# Tuning a minibinder against molybdopterin synthase

The starting design is a helical, 91-residue minibinder that lays its first and fourth helices against the catalytic subunit of molybdopterin synthase from Gammaproteobacteria.

Target: MLKQEISIQTDDFSLADEVALLEKDNVTDGAVVTFTGRVRNNNNGNSVTTLTLEHYPGMTEKSLAKIIIQAKERWNIGRVKVIHRIGELSIGDQIVFVGVTSKHRQDAFAANEFIMDYLKVKAPFWKKEQITDDGQTSENWLDAKNSDSDKADLWS

Starting design: MTEAERREERRQEYQRQGHEMMRKVSAGYLDGDPKKFAREARKFLKHFAKHIPKADADRVDRHLDAGETEEAADAMYEVYMSMPPDPDANQ

Predicted starting complex, target first:
């Protein structure tokens, strides 16, 4: 029994373990589609030492659960797991995992993309970056909806 | 100060205020305190009124008036996510 489809957590996660959980005893779904997003350096090359992610506790989980329900209504999918990290992250750290299983690869891809688009565009994870330049440290809250001034992006 | 600098300053303050006020809405919801949640949600709606379609604000108010906290939280989240990222985008 899958007890939790959504995890908002500070700790890292294992891709191998999560895929294994999606596949364990799953004799009906032949497709597994996964997405992993990582903290990346921005294209403009400024030094970023840490990125802090915050969210709206309670409301974020509720909204993600609704999006998963919508995906299940639109496509014939089996298992779903969404993990999103919060707190302090460094460049290259894993941020997010979306895994979807289905009998039909097109449903698994479509549902995964639907959930991923929600996370990228609509999920309210606020970004605060710390920038160290010549020994001086400053903090900036980044626009969650993209701008050319972002120092680090959650994923491309 | 240039026009571009003034616009960026407005954008930063708009984003900062949105985050801080929505954090208070979330705290009220998470705490299970319907009065605190409703108060903070209404403060948010009033502060950002020109960026929120009237129908969307009215929907939140209807749920708050009816004591429907779960529905109001859903509606508040949708309001916030639909707002423009730049207060000057609809010039």
């Amino acid at each position: 029994m899958l007890k939790q489809e959504i995890s908002i957590q500070t700790d890292d996660f294992s891709l191998a373990d999560e895929v294994a959980l999606l596949e364990k005893d799953n004799v009906t779904d032949g497709a597994v589609v996964t997405f992993t997003g990582r903290v990346r350096n921005n294209n403009n090359g400024n030094s970023v030492t840490t990125l802090t992610l915050e969210h709206y506790p309670g409301m974020t989980e509720k909204s993600l659960a609704k999006i998963i329900i919508q995906a299940k209504e639109r496509w014939n999918i089996g298992r779903v797991k969404v993990i999103h990290r919060i707190g302090e992250l460094s460049i290259g750290d894993q941020i997010v995992f979306v895994g979807v299983t289905s009998k039909h690869r097109q449903d698994a891809f479509a549902a995964n993309e639907f959930i991923m688009d929600y996370l990228k565009v609509k999920a309210p994870f606020w970004k605060k970056e710390q920038i160290t330049d010549d020994g001086q440290t400053s903090e900036n809250w980044l626009d969650a909806k993209n701008s050319d001034s972002d120092k680090a992006d959650l994923w491309s | 100060m240039t026009e571009a600098e003034r616009r960026e300053e407005r954008r930063q303050e708009y984003q900062r205020q949105g985050h801080e006020m929505m954090r208070k809405v979330s705290a009220g919801y998470l705490d299970g305190d319907p009065k605190k949640f409703a108060r903070e949600a209404r403060k948010f709606l009033k502060h950002f009124a020109k960026h929120i379609p009237k129908a969307d604000a009215d929907r939140v108010d209807r749920h708050l008036d009816a004591g429907e906290t779960e529905e109001a939280a859903d509606a508040m989240y949708e309001v916030y996510m639909s707002m423009p990222p730049d207060p000057d985008a609809n010039q």

On the binder's first helix, His19 meets the target's Trp126 and Trp141, while Met22, Ser26 and Tyr29 follow the target from Tyr56 to Lys62. On the fourth helix, Glu70 and Asp74 form salt bridges with target Lys62, and Tyr77 and Met81 rest against target Pro124.

All structures and binding effects here are computed, not measured, and may be mistaken. Each mutant is built from the best design so far, called the working design, and compared with it.

## 1. Positions 26 and 70

Q: What comes of swapping the binder's serine 26 to valine and glutamate 70 to tryptophan?

A: The mutant ranks worse and has no reliable modelled placement. Ser26 hydrogen-bonds to the backbone of target Pro57, and Glu70 pairs with target Lys62. Neither replacement side chain can make the same bond, so either could be responsible.

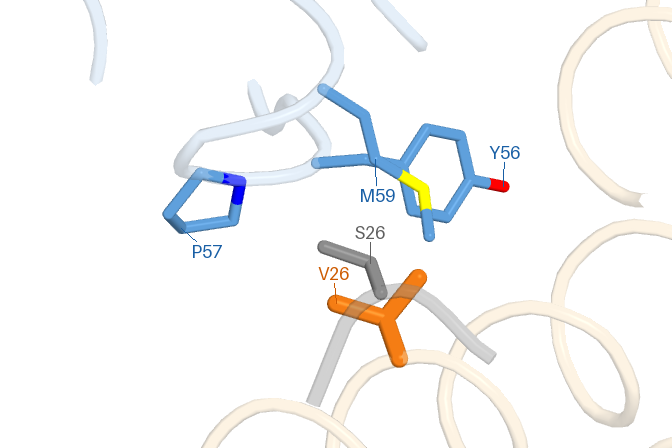
Serine 26 to valine, with the old side chain gray, the new one orange, and target Tyr56, Pro57 and Met59 blue. Only one of the repeated predictions is pictured each time, with dashes for its possible hydrogen bonds; some don't hold up in repeat predictions, and the text doesn't count them.

## 2. Positions 19 and 76

Q: How about histidine 19 to isoleucine with methionine 76 to phenylalanine?

A: This pair ranks better and becomes the working design. Ile19 gives up histidine's hydrogen bond to target Trp126 and only grazes Tyr56 and Trp141. On the fourth helix, Phe76 brushes target Met59, where Met76 had no lasting contact. Binder Ala73 also settles against target Met59 and Lys62. Better packing nearby may explain the gain, but neither swap can be credited alone.

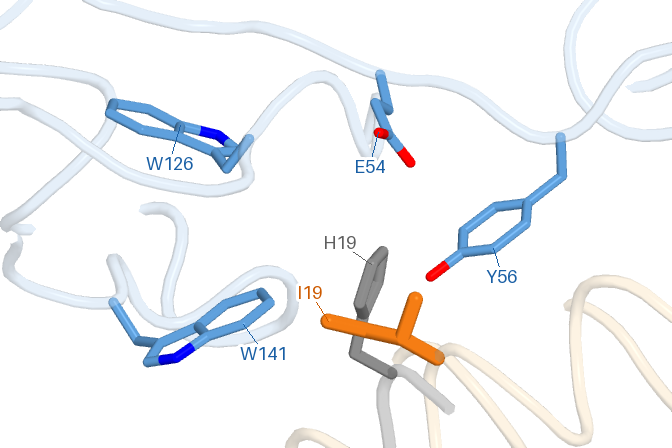
Histidine 19 to isoleucine, beside target Glu54, Tyr56, Trp126 and Trp141.

## 3. Positions 26 and 76

Q: What if serine 26 goes to methionine and phenylalanine 76 returns to methionine?

A: The calculation strongly disfavors this mutant and cannot place it with confidence. Ser26 hydrogen-bonds to the target backbone at Tyr56 and Pro57, a job the longer, hydroxyl-free methionine cannot do. Removing Phe76 from beside target Met59 may add to the cost.

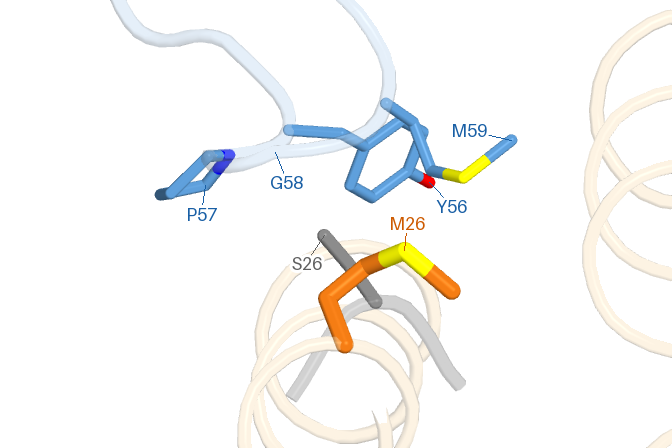
Serine 26 to methionine, beside target Tyr56, Pro57, Gly58 and Met59.

## 4. Position 12

Q: Does glutamine 12 to valine, on the first helix, make a difference?

A: The ranking is about the same, so Gln12 stays. Glutamine only skims target Trp141 at this stage, and valine makes no consistent contact, so there seems to be little to lose.

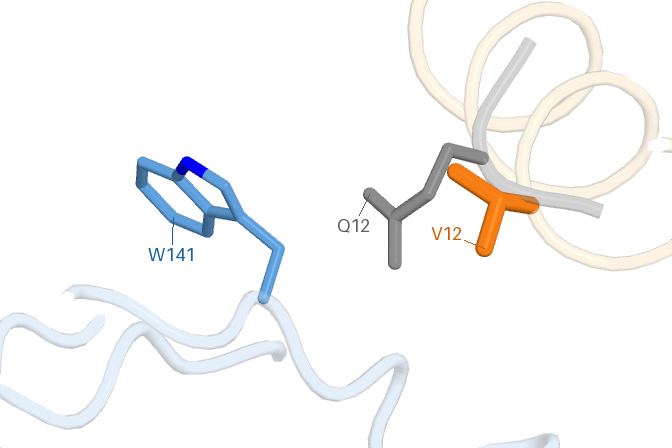
Glutamine 12 to valine, near target Trp141.

## 5. Positions 23 and 29

Q: How do arginine 23 to lysine and tyrosine 29 to leucine fare on the first helix?

A: They are predicted to destabilize the complex, whose arrangement becomes uncertain. Arg23 forms a salt bridge with target Glu54 and leans on Tyr56, while Tyr29 covers target Gly58, Met59 and Lys62. Lysine keeps the charge with less reach, and leucine lacks the broad ring. Either difference could matter.

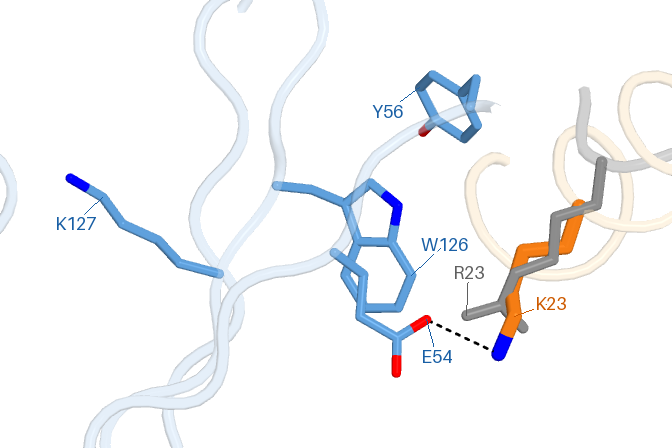
Arginine 23 to lysine, with target Glu54, Tyr56, Trp126 and Lys127.

## 6. Positions 26 and 70

Q: What do serine 26 to valine and glutamate 70 to tryptophan do with Ile19 and Phe76 present?

A: The mutant ranks far worse, again without a dependable placement. The pair is disfavored in both backgrounds, suggesting that serine's bonds to the target backbone, the salt bridge to target Lys62, or both are important.

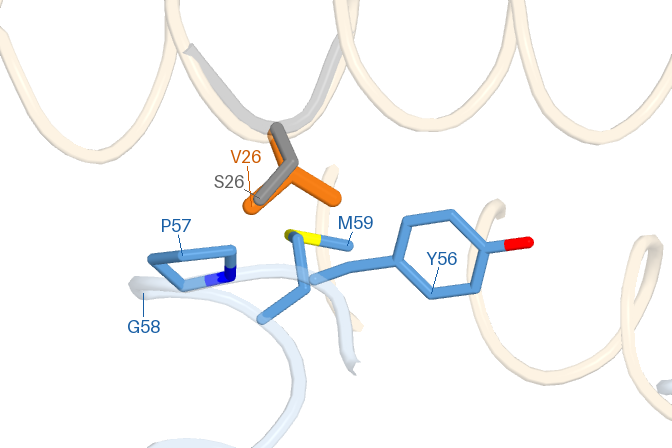
Serine 26 to valine, overlaid on the earlier design's pose, with target Tyr56 through Met59.

## 7. Positions 23 and 70

Q: What follows from arginine 23 to leucine plus glutamate 70 to glutamine?

A: A large destabilization is predicted, and no trustworthy structure emerges. Each swap removes a charge used in a salt bridge, to target Glu54 and Lys62 respectively. This mutant alone cannot tell us which loss matters.

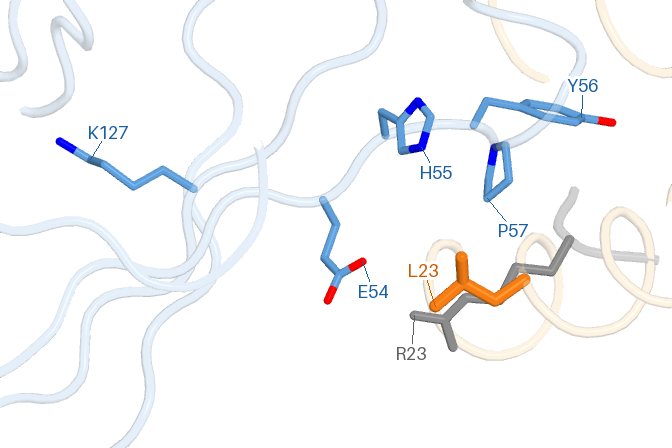
Arginine 23 to leucine, with target Glu54 through Pro57 and Lys127.

## 8. Positions 70 and 78

Q: And glutamate 70 to glutamine with glutamate 78 to lysine, both on the fourth helix?

A: The mutant ranks far worse, with its position on the target unresolved. These glutamates pair with target Lys62 and Lys66. Neutralizing one and reversing the other probably makes the helix a poor match for that positive patch.

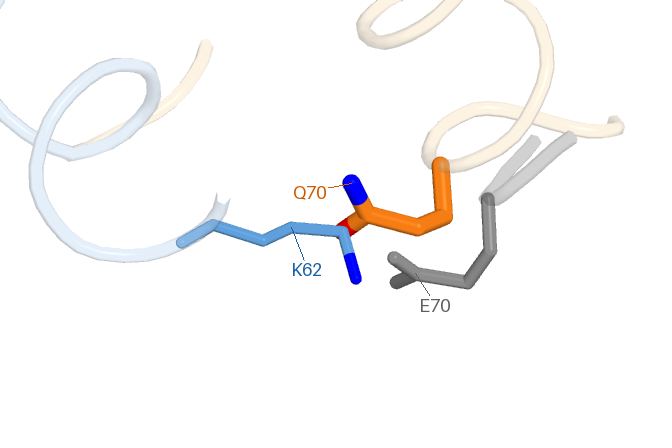
Glutamate 70 to glutamine, next to target Lys62.

## 9. Positions 22 and 83

Q: What is the effect of methionine 22 to aspartate with methionine 83 to arginine?

A: The pair is heavily disfavored by the calculation, which finds no convincing fit. Met22 lies against target Tyr56 and Met59, whereas Met83, in a loop, just reaches target Lys145. Burying aspartate against a hydrophobic surface is probably costly, and arginine may also repel the lysine.

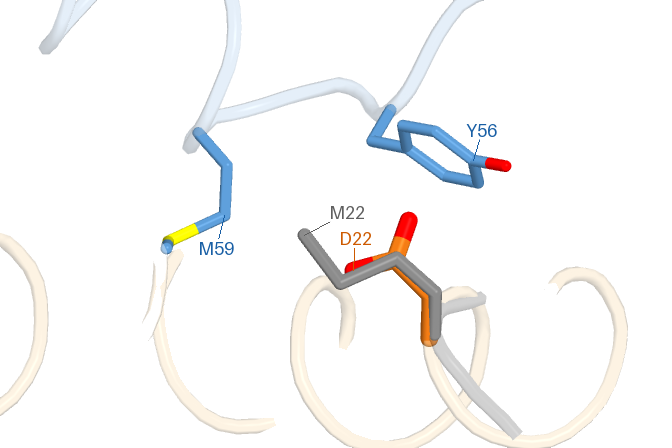
Methionine 22 to aspartate, overlaid on the earlier design's pose, with target Tyr56 and Met59.

## 10. Positions 19 and 23

Q: What happens with isoleucine 19 to histidine and arginine 23 to leucine?

A: The mutant ranks far better and is the new working design. Where Ile19 made only glancing contact, His19 hydrogen-bonds to target Glu54 and Tyr56 and nestles against Trp126. Leu23 gives up the Glu54 salt bridge but still lies on Tyr56.

In the starting design, with Arg23 present, His19 bonded to Trp126 instead. Removing the arginine may free Glu54 for the histidine, so the swaps plausibly cooperate. Leu23 is evidently acceptable here, which suggests that mutant 7 suffered from Gln70 or from lacking His19.

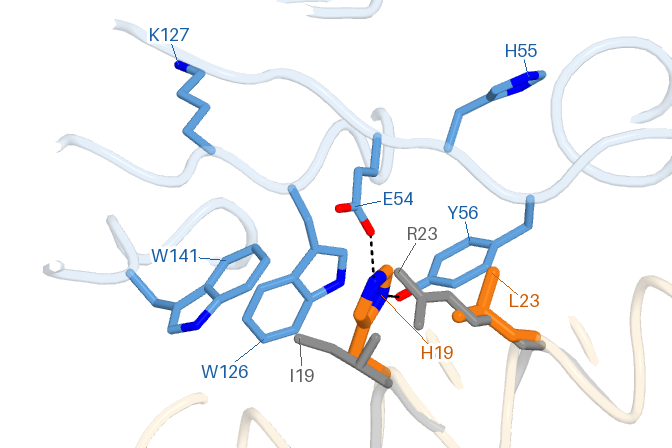
Isoleucine 19 to histidine and arginine 23 to leucine, with target Glu54, Tyr56, Trp126 and Trp141.

## 11. Position 19

Q: Where does histidine 19 to phenylalanine rank?

A: It ranks far worse, and its placement is unreliable. Phenylalanine keeps a flat ring but has no nitrogens to bond with target Glu54 and Tyr56. A ring alone appears insufficient.

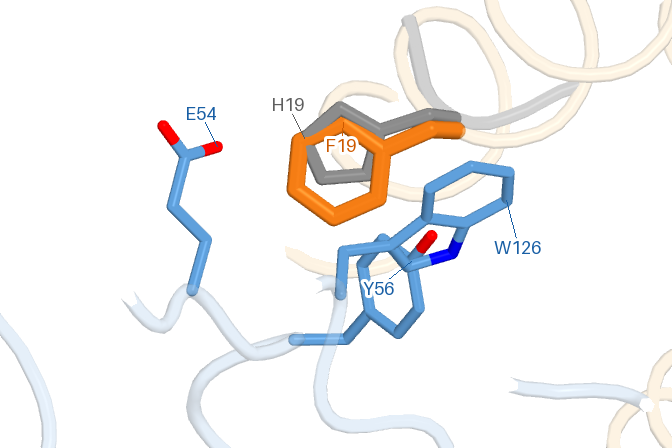
Histidine 19 to phenylalanine, overlaid on the earlier design's pose, with target Glu54, Tyr56 and Trp126.

## 12. Position 19

Q: What about histidine 19 to tryptophan?

A: This swap is predicted to destabilize the complex greatly, leaving no clear pose. Tryptophan can donate a hydrogen bond, but it is probably too bulky to reproduce histidine's fit among target Glu54, Tyr56 and Trp126.

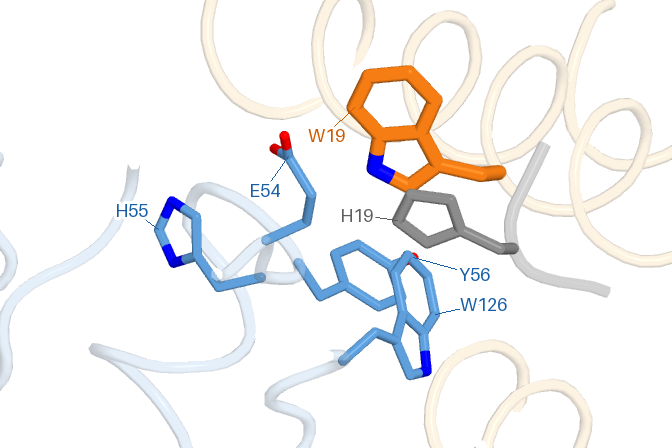
Histidine 19 to tryptophan, with target Glu54, His55, Tyr56 and Trp126.

## 13. Positions 70 and 81

Q: How does the design respond to glutamate 70 to isoleucine and methionine 81 to valine?

A: It ranks far worse. Ile70 trades the salt bridge with target Lys62 for a faint touch, and binder Ala73 loses contact with that lysine too. Val81 still meets target Lys122 and Pro124, as methionine did. The contacts point toward position 70, although the shorter valine may contribute.

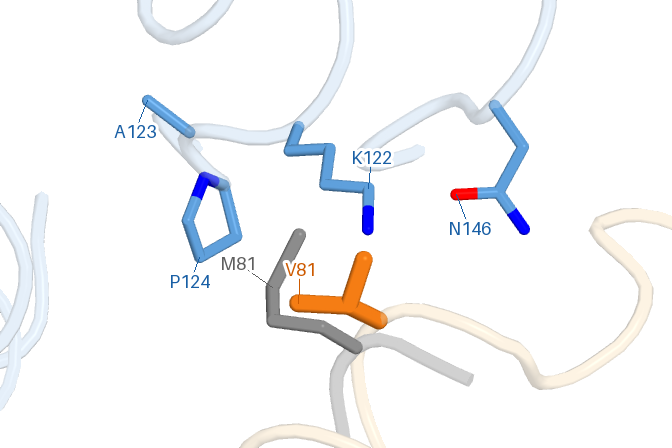
Methionine 81 to valine, with target Lys122, Ala123, Pro124 and Asn146.

## 14. Position 19

Q: What does histidine 19 to threonine do?

A: The calculation strongly disfavors it. Thr19 keeps the hydrogen bond to target Tyr56 and contact with Trp126, but no longer engages Glu54. Binder Gln15 also loses touch with Trp126. In this background, reaching Glu54 seems to be much of histidine's value.

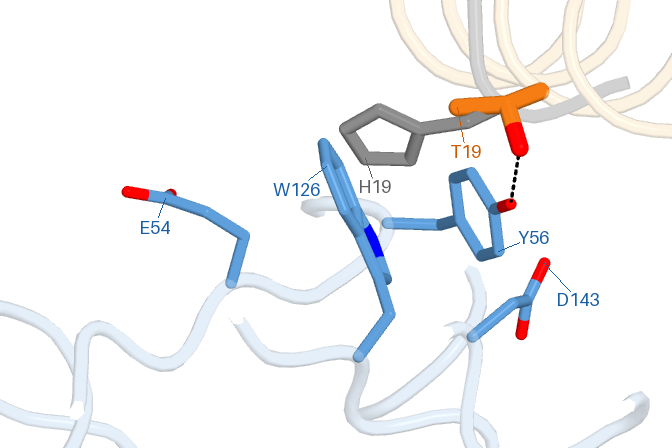
Histidine 19 to threonine, with target Glu54, Tyr56, Trp126 and Asp143.

## 15. Position 77

Q: How does tyrosine 77 to leucine, on the fourth helix, compare?

A: It is predicted to stabilize the complex and joins the working design. Leucine keeps tyrosine's contacts with target Met59 and Pro124, and touches Lys62 in place of Ser63. Farther away, binder Arg11 and Gln12 gain hydrogen bonds to the backbone of target Trp141. The smaller hydrophobic side chain may let the whole binder settle differently.

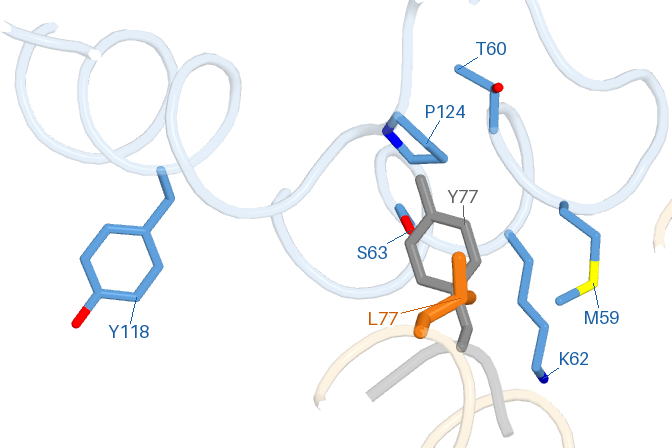
Tyrosine 77 to leucine, with target Met59, Lys62, Ser63, Tyr118 and Pro124.

## 16. Position 25

Q: What comes of valine 25 to isoleucine, on the first helix?

A: The ranking is essentially unchanged, and Val25 stays. Both side chains merely brush target Met59. Binder Met22 loses contact with Met59, and binder Tyr80 with target Tyr56, so the contacts do not explain why the ranking holds.

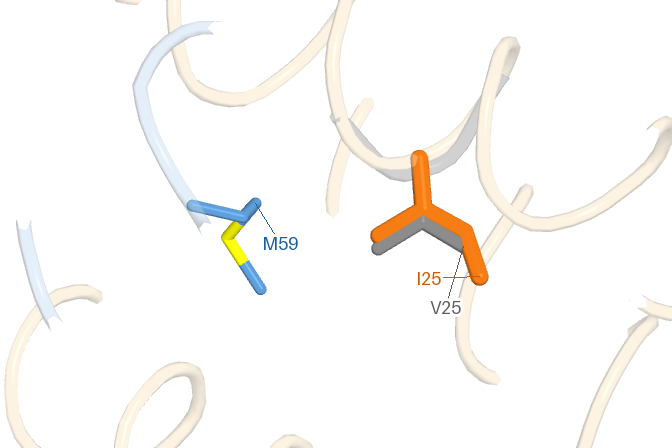
Valine 25 to isoleucine, near target Met59.

## 17. Positions 25 and 29

Q: What if valine 25 goes to glycine and tyrosine 29 to glutamine?

A: The mutant ranks far worse and cannot be placed reliably. Glutamine lacks the ring that covers target Gly58, Met59 and Lys62. Val25 has little contact to lose, but glycine tends to loosen helices, so both swaps may hurt.

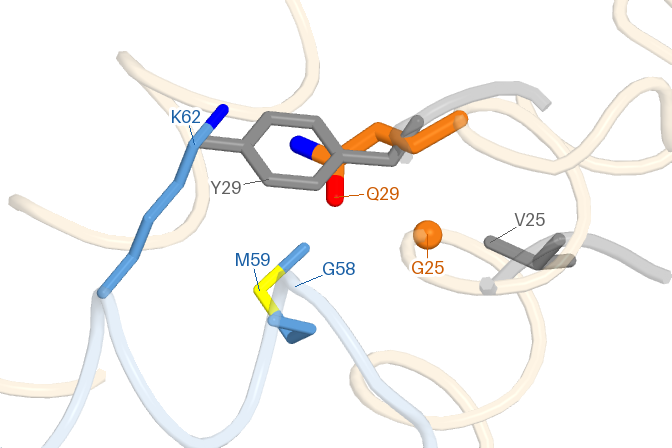
Tyrosine 29 to glutamine and valine 25 to glycine, with target Gly58, Met59 and Lys62.

## What this target wants

The best design overall is mutant 15, which ranks far better than the start and has a confidently predicted interface. It carries arginine 23 to leucine, methionine 76 to phenylalanine and tyrosine 77 to leucine, with the original His19 restored.

Final design: MTEAERREERRQEYQRQGHEMMLKVSAGYLDGDPKKFAREARKFLKHFAKHIPKADADRVDRHLDAGETEEAADAFLEVYMSMPPDPDANQ

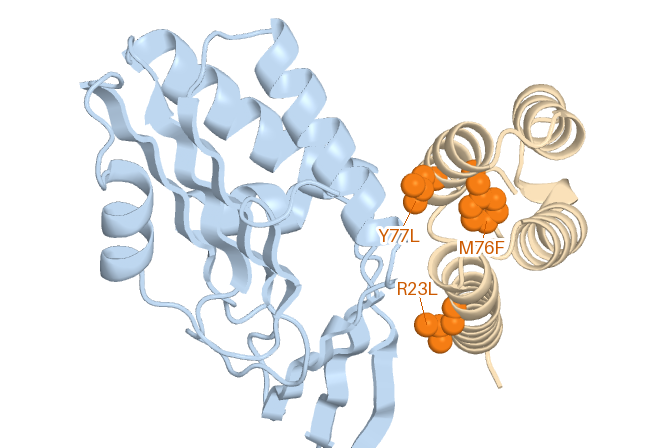
The final complex, with the target pale blue, the binder pale orange, and side chains that differ from the start as orange spheres.

The predictions most clearly favor histidine at binder position 19, alongside Leu23. Its compact polar ring bonds to target Glu54 and Tyr56 while resting on Trp126. Phenylalanine, tryptophan and threonine each rank far worse there.

They also favor hydrophobic cover for target Tyr56, Met59 and Pro124, supplied by binder Met22, Tyr29, Leu77, Tyr80 and Met81. Among these, only the preference for leucine over tyrosine at 77 is isolated by a single swap. Phe76 is carried along, but its own contribution is uncertain.

Judging from paired swaps, the predictions favor a small hydrogen-bonding serine at 26, against the target backbone at Pro57, and acidic residues on the fourth helix, particularly Glu70 opposite target Lys62. They argue against larger nonpolar side chains at 26, a charge at 22, losing the ring at 29, and removing or reversing the negative charges that face the target's lysines.